Edits to an antibody Fv against a peptidoglycan binding-like domain

The target was a peptidoglycan binding-like domain-containing protein from Campylobacterales.

Target sequence: MKQREAKVSFQALSMGESGTMVYIVQKILNTIGYELKEDGIFSFKTQKAVKEFQETKDTLLVDGIVGYKTMKAIDEMSSISQIDK

Starting Fv, numbered sequentially along each chain: VH: EVQLVESGGGLVQPGGSLRLSCAASGFTISSFYMSWVRQAPGKGLEWVSLISQKGSTYYADSVKGRFIISRDNSKNTLYLQMNSLRAEDTAVYYCARSLVYTTLRVWGQGTTVTVSS VL: DIQLTQSPSFLSASVGDRVTITCRASQGEGFRRAWYQQKPGKAPKLLIYGASNLASGVPSRFSGSGSGTEFKLTISSLQPEDFATYYCQQGYSPSDTTFGQGTRLEIK

The predicted pose of the binder on its target:
Amino acid sequence: MKQREAKVSFQALSMGESGTMVYIVQKILNTIGYELKEDGIFSFKTQKAVKEFQETKDTLLVDGIVGYKTMKAIDEMSSISQIDK
Amino acid sequence: EVQLVESGGGLVQPGGSLRLSCAASGFTISSFYMSWVRQAPGKGLEWVSLISQKGSTYYADSVKGRFIISRDNSKNTLYLQMNSLRAEDTAVYYCARSLVYTTLRVWGQGTTVTVSS
Amino acid sequence: DIQLTQSPSFLSASVGDRVTITCRASQGEGFRRAWYQQKPGKAPKLLIYGASNLASGVPSRFSGSGSGTEFKLTISSLQPEDFATYYCQQGYSPSDTTFGQGTRLEIK
Repeated sequence: MKQREAKVSFQALSMGESGTMVYIVQKILNTIGYELKEDGIFSFKTQKAVKEFQETKDTLLVDGIVGYKTMKAIDEMSSISQIDK
Repeated sequence: EVQLVESGGGLVQPGGSLRLSCAASGFTISSFYMSWVRQAPGKGLEWVSLISQKGSTYYADSVKGRFIISRDNSKNTLYLQMNSLRAEDTAVYYCARSLVYTTLRVWGQGTTVTVSS
Repeated sequence: DIQLTQSPSFLSASVGDRVTITCRASQGEGFRRAWYQQKPGKAPKLLIYGASNLASGVPSRFSGSGSGTEFKLTISSLQPEDFATYYCQQGYSPSDTTFGQGTRLEIK
């Protein structure tokens, strides 16, 4: 029996998923300049943008998956984008 | 106030070297892509080089092996070391800031490099 | 080795005209698409990012659109201050970005 203590964590988003959280990620990435269709579908273009964003940060794995650390970093950069407009 | 100020341009002979500086104020350069873009007299914009937030460097084929982009985060300054200069490198050189690898939102006013005998 | 071709390269138009400048990639659809305005003796100014979003302080008469290998800048009603040179930009990666050759827009 595999039993690992579950930590409270952000529910990760990845390729093939869809829904409101994917739409929100796409919208936030677009304020940074990533040019995504805001359709709530985590497609190849969404994954490419997530990988490109992760490449810009030393603290992130480049896996194309929006976990807690990636989502936090995207949110922080969106705040900078508001100033950079 | 966000500002970029280029310096270090001048007249140089073919085969010579020159280092351009771009002093940034009002923001931390390591939080952004930083780019060099040039414009030859009467010509269009040409992307030259960029450095990512974490320090990865990228070059146009026309300058690869001759130019070196770098930065000094403690001085908040971007550099372009230009070696083996040619007449076709004559241009106004701009530094620019962006959040993605295009979309150059903040530009300096440029520094002029003239490569001539 | 991707080229961006703007059309037209030169455009003569009157104040009040609607104009469209097209940028076309030589290969597949590019990313992170932008438009710039440049006046003589000045640095370029960002107009449009993400193909269709207005940069801060850009008048609403400017708009961007695009899909596939083409994207366009439209000025719905030309003003005297809009006579300038316009450049498109896109990339496929940080190592593969390029500008169009420019479109000079002059008063007729």

None of these antibodies was made or assayed, and all structures and binding effects were predicted.

The first trial changed heavy-chain R to H at position 97 and Y to R at 101, with light-chain S to P at 56 and Y to G at 92. Predicted affinity fell sharply. Heavy-chain R97 had formed a salt bridge with target D84, and heavy-chain Y101 a hydrogen bond with target E52, while the light-chain residues had met target K85 and K48. The variant could not be placed reliably, so its new contacts were unknown.

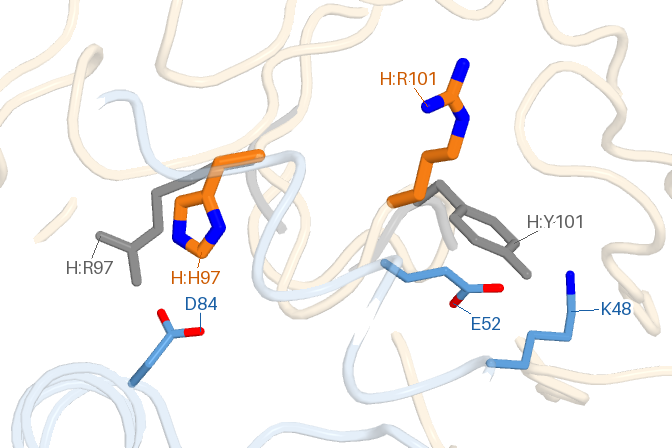
Heavy-chain Y to R at 101 and R to H at 97, overlaid on the earlier pose, with old side chains gray, new ones orange and target K48, E52 and D84 blue. These views use one predicted model apiece and draw its polar contacts as dashes; only those that persist from model to model count as bonds in the text.

The second trial changed heavy-chain S to D at position 31, and computed binding went up. Serine had grazed target M77; aspartate grazed both M77 and I80, and heavy-chain L99 gained packing against target D84. Aspartate formed no salt bridge, so the benefit may have been indirect. This design became the running best.

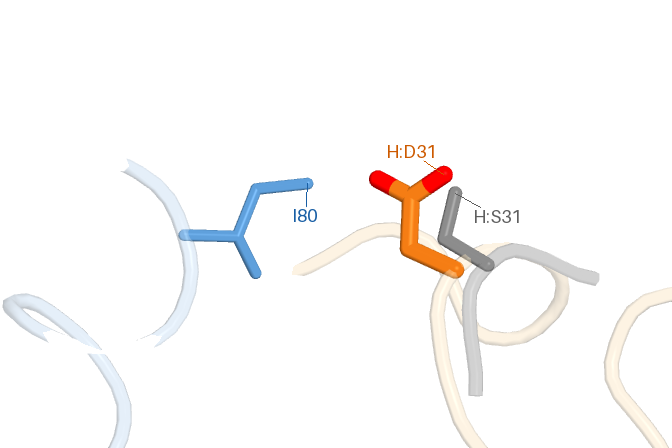
Heavy-chain S to D at 31, beside target I80.

In the third trial, light-chain F to L at position 31 had a negative predicted effect. The ring had rested against target K45 and K48, whereas leucine only brushed target E35. Light-chain R32 also lost its backbone hydrogen bond to E35, suggesting that the edit had unsettled the surrounding loop.

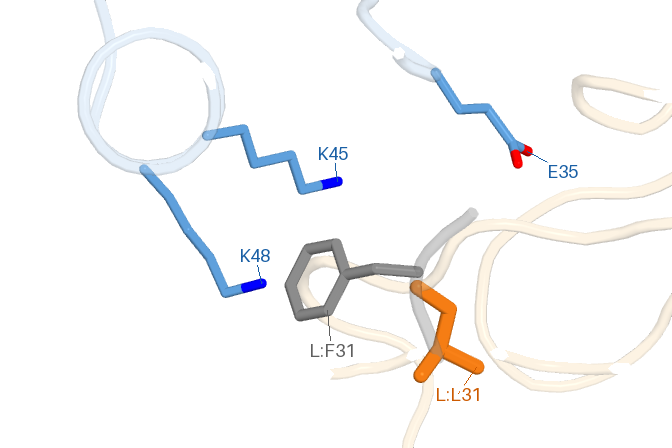
Light-chain F to L at 31, with target E35, K45 and K48.

The fourth trial edited the heavy chain: Y to W at position 33, L to N at 99, Y to S at 101 and R to V at 105. Computed binding went down steeply, and no dependable complex emerged. Leucine had lain against target I32, S81 and D84, a partly nonpolar surface probably ill suited to asparagine. The side chains that bonded to target E52 and D84 were also gone.

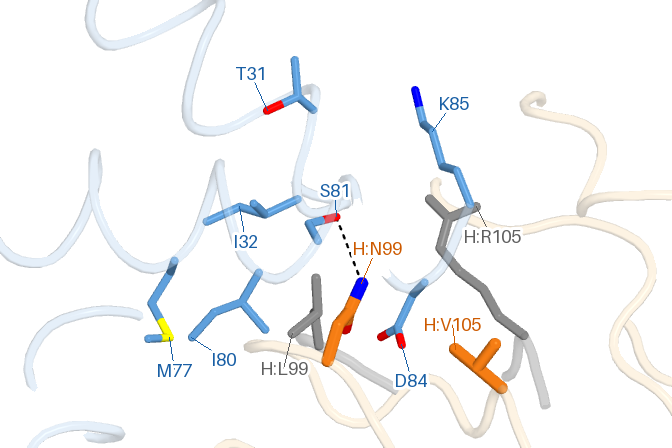
Heavy-chain L to N at 99 and R to V at 105, with target I32, M77, I80, S81 and D84.

The fifth trial combined heavy-chain K to Y at position 54 with light-chain F to E at 31, R to K at 33 and G to H at 50. The predicted effect was strongly negative, with the binding geometry unresolved. Heavy-chain K54 had contacted target E55 and D58, and light-chain R33 had paired with target E35. Disturbing these basic residues opposite an acidic surface may have contributed.

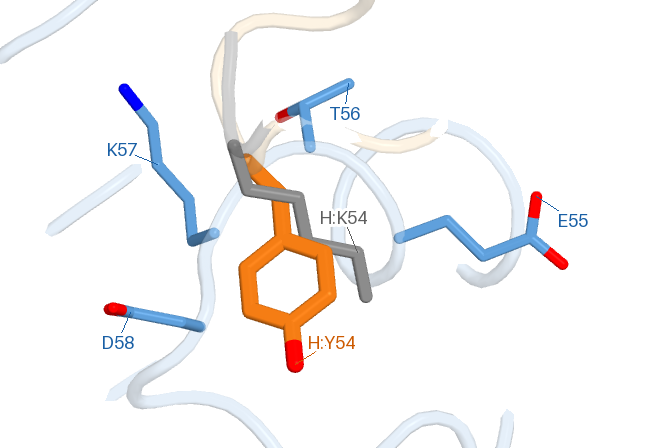
Heavy-chain K to Y at 54, with target E55, T56, K57 and D58.

The sixth trial changed heavy-chain D to N at position 31, V to I at 100 and R to T at 105, plus light-chain G to P at 50. Predicted affinity fell. Asparagine and proline gained packing against target I80 and E35, respectively, but isoleucine lacked valine's contact with target I32, and threonine could not replace arginine's salt bridge to target D84. The losses apparently outweighed the added packing.

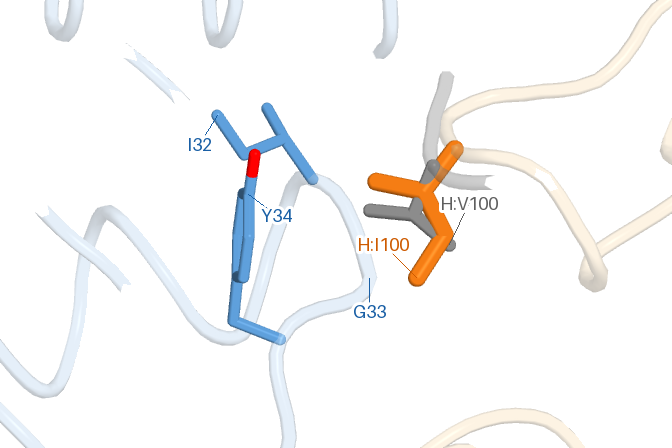
Heavy-chain V to I at 100, with target I32, G33 and Y34.

In the seventh trial, heavy-chain Y to W at position 101 accompanied light-chain F to Y at 31, A to V at 51 and Y to K at 92. Computed binding went down greatly. Light-chain Y92 had held target K48 through packing and a backbone hydrogen bond, whereas lysine found no lasting partner. The other new residues made only glancing contacts, and the hydrogen bond from heavy-chain position 101 to target E52 disappeared, suggesting a general loosening.

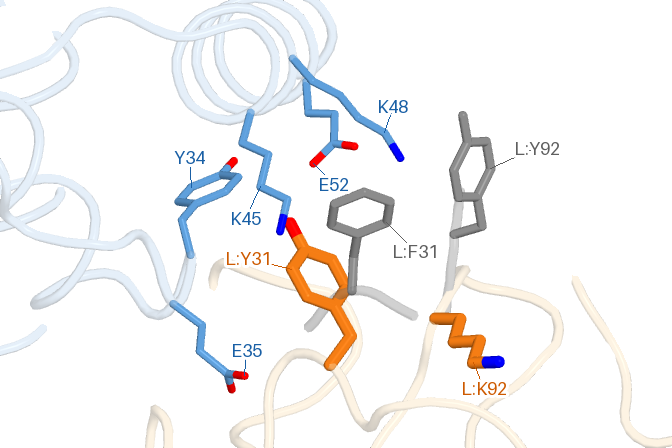
Light-chain F to Y at 31 and Y to K at 92, with target Y34, E35, K45, K48 and E52.

The eighth trial changed heavy-chain L to I at position 99 and Y to W at 101, with light-chain A to V at 51 and N to R at 53. Predicted affinity rose, and all four edits entered the running best. Where asparagine had made no stable contact, the longer, positively charged arginine reached target N30 and formed a salt bridge with E38. Isoleucine lay against target I32, M77 and S81, tryptophan rested on E52, and valine only skimmed E35. The tryptophan and valine had also appeared in the seventh trial, making arginine and isoleucine plausible contributors, although neither was isolated.

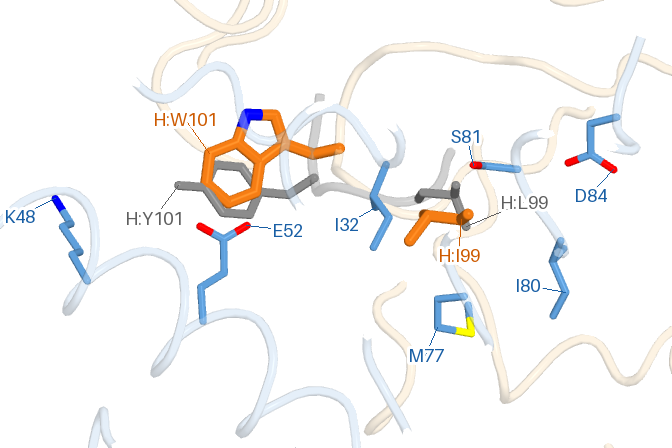
Heavy-chain L to I at 99 and Y to W at 101, with target I32, E52, M77 and S81.

The ninth trial changed heavy-chain F to Y at position 32, T to F at 102, T to I at 103 and R to Q at 105. A large negative predicted effect followed, without a trustworthy model of the complex. Phenylalanine had covered nonpolar target M77 and I80, where an added hydroxyl might be hard to accommodate. Arginine had hydrogen-bonded to the target backbone at T31 and I32, perhaps beyond glutamine's reach.

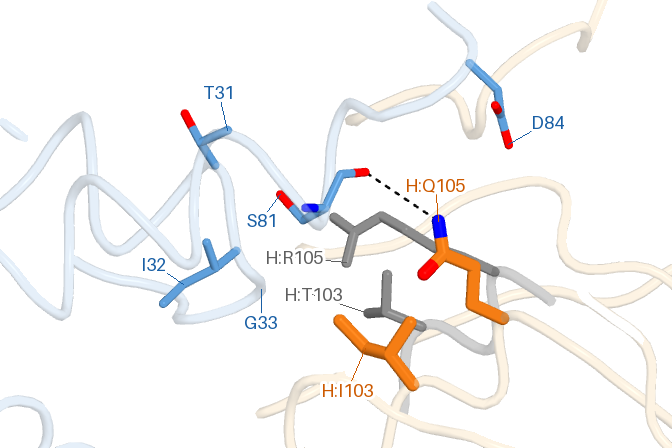
Heavy-chain R to Q at 105 and T to I at 103, with target T31, I32, G33, S81 and D84.

For the tenth trial, heavy-chain F to Y at position 32, V to I at 100 and R to K at 105 joined light-chain R to K at 53. Predicted affinity fell steeply, and the variant's placement was uncertain. The arginines had engaged the target backbone and target E38, respectively. Lysine preserved their charge but lacked the guanidinium group that can donate hydrogen bonds over a wider span, one possible source of the loss.

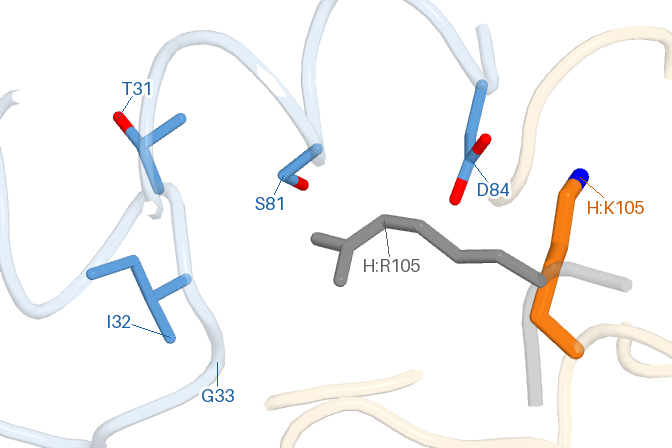
Heavy-chain R to K at 105, with target T31, I32, G33, S81 and D84.

The eleventh trial changed heavy-chain F to Y at position 32 and Q to S at 53, with light-chain V to A at 51 and R to K at 53. Computed binding went down sharply. Glutamine had leaned on target T56, which the shorter serine might not reach, but no credible structure was available to show this. The tyrosine and lysine edits were shared with the tenth trial, and their effects remained entangled.

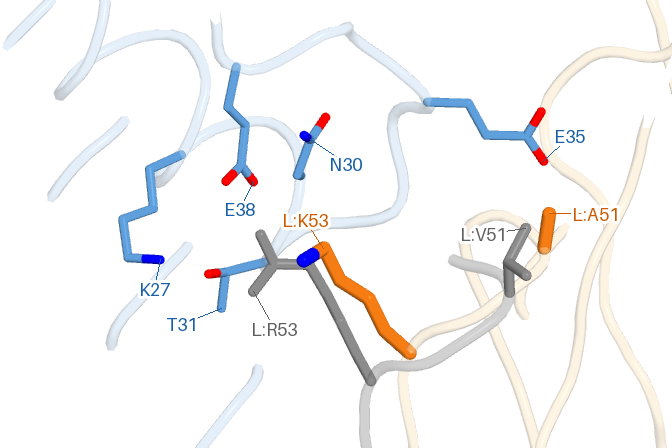
Light-chain R to K at 53 and V to A at 51, with target N30, E35 and E38.

The twelfth trial paired heavy-chain K to M at position 54 with light-chain G to R at 30, G to K at 50 and R to I at 53. The predicted effect was heavily negative, leaving no well-defined complex. Nonpolar methionine and isoleucine could not sustain the former salt bridges to target D58 and E38, and long side chains replacing the glycines may have crowded target E35.

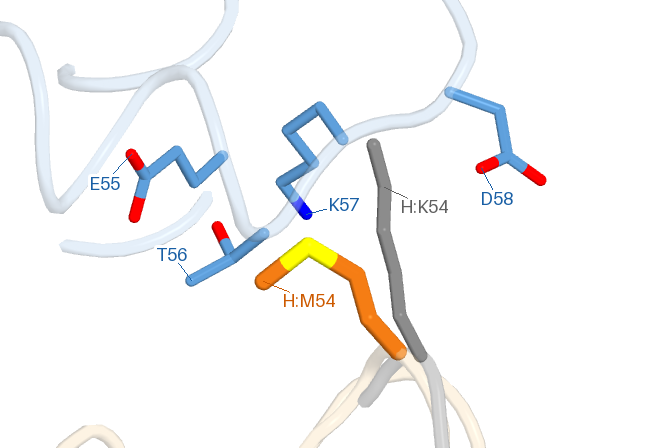
Heavy-chain K to M at 54, overlaid on the earlier pose, with target E55, T56, K57 and D58.

In the thirteenth trial, heavy-chain T changed to I at position 103, and predicted affinity fell greatly. Threonine had lacked a persistent contact; isoleucine settled against target G33, while heavy-chain V100 lost its own contact there. This exchange did not explain so large a decline.

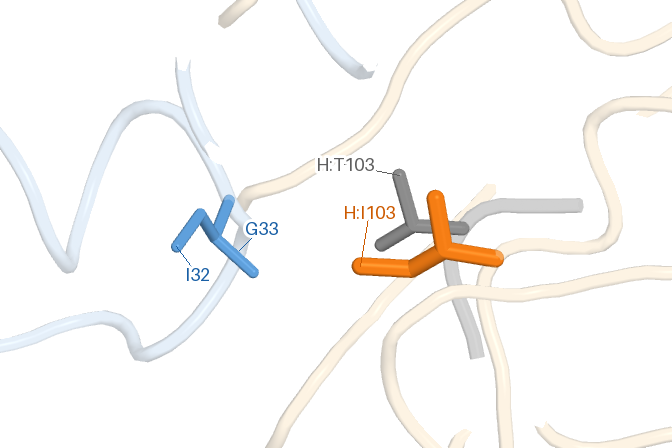
Heavy-chain T to I at 103, with target I32 and G33.

The fourteenth trial changed heavy-chain S to K at position 56, T to P at 102 and T to I at 103, with light-chain F to S at 31. Computed binding went up greatly, and all four edits joined the running best. Isoleucine again met target G33, but heavy-chain V100 now kept that contact and regained target I32, while heavy-chain I99 added target I80. Neither lysine nor proline steadily touched the target, and serine only grazed target E35, where phenylalanine had by then been resting. Proline may have shaped the loop to accommodate its isoleucine neighbour, though no variant tested that separately.

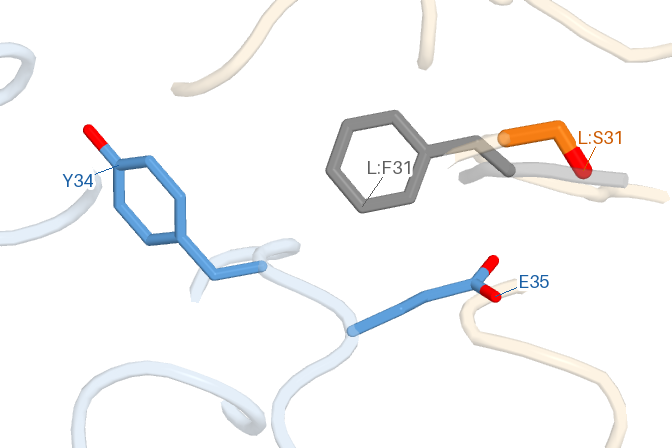
Light-chain F to S at 31, with target Y34 and E35.

The fifteenth trial changed light-chain D to N at position 96, and the predicted effect was roughly neutral. Neither residue engaged the target consistently, so this charge appeared to matter little. The edit was not retained.

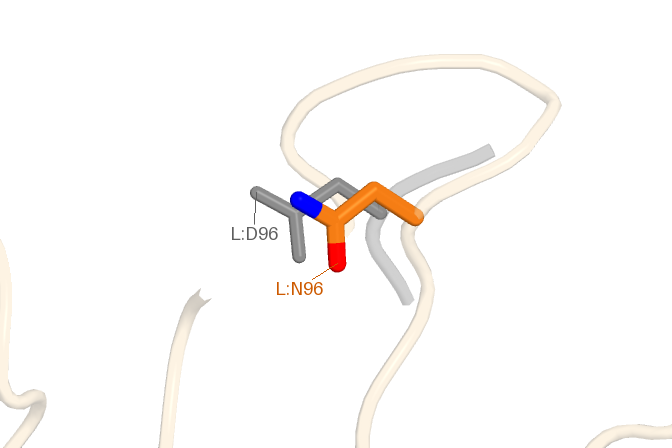
Light-chain D to N at 96, with no target residue near enough to draw.

The sixteenth trial combined heavy-chain I to L at position 99 with light-chain S to Y at 31, R to P at 33 and R to Y at 53. Predicted affinity fell sharply. Leucine kept target I32 and M77 but lost I80 and S81. Proline, lacking both a charge and a backbone NH, gave up the salt bridge and hydrogen bond to target E35. Light-chain Y53 hydrogen-bonded to target N30 but could not form a salt bridge with E38. These losses probably acted together.

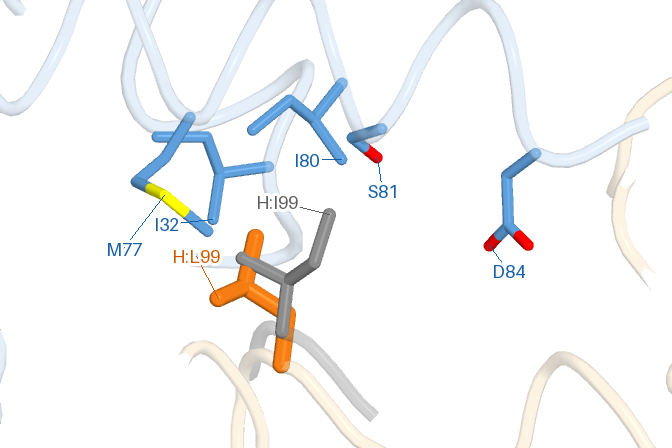
Heavy-chain I to L at 99, with target I32, M77, I80, S81 and D84.

The best design overall came from the fourteenth trial, with predicted affinity far above that of the start and a confidently modelled interface. It carried heavy-chain D31, K56, I99, W101, P102 and I103, and light-chain S31, V51 and R53.

Final sequence: VH: EVQLVESGGGLVQPGGSLRLSCAASGFTISDFYMSWVRQAPGKGLEWVSLISQKGKTYYADSVKGRFIISRDNSKNTLYLQMNSLRAEDTAVYYCARSIVWPILRVWGQGTTVTVSS VL: DIQLTQSPSFLSASVGDRVTITCRASQGEGSRRAWYQQKPGKAPKLLIYGVSRLASGVPSRFSGSGSGTEFKLTISSLQPEDFATYYCQQGYSPSDTTFGQGTRLEIK

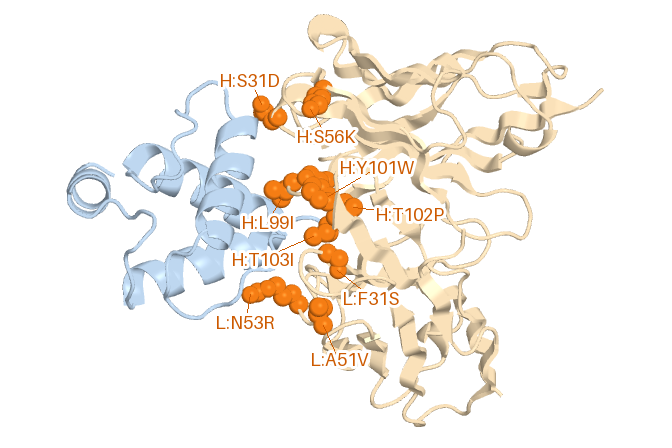
The final complex, with the target pale blue, the binder pale orange and side chains differing from the start as orange spheres.

The predictions favored a nonpolar centre, with heavy-chain F32 and the branched I99 and V100 covering target I32, G33, Y34, M77 and I80. Beside it, they favored an aromatic hydrogen-bond donor at heavy-chain position 101 against target E52, and heavy-chain Y33 and Q53 against target T56. Basic residues met the surrounding acids: light-chain R32, R33 and R53 paired with target E52, E35 and E38, heavy-chain R97 paired with target D84, and heavy-chain K54 lay against target E55 and D58. Heavy-chain R105 bonded to the target backbone at T31 and I32.

The predictions disfavored variants that replaced interface arginines, even with lysine, removed heavy-chain K54, or added polarity at heavy-chain positions 32 and 99, although all that evidence came from combined edits. Isoleucine at heavy-chain position 103 was disfavored alone and appeared in a favored design only alongside heavy-chain K56 and P102 and light-chain S31, which argued for keeping that set together.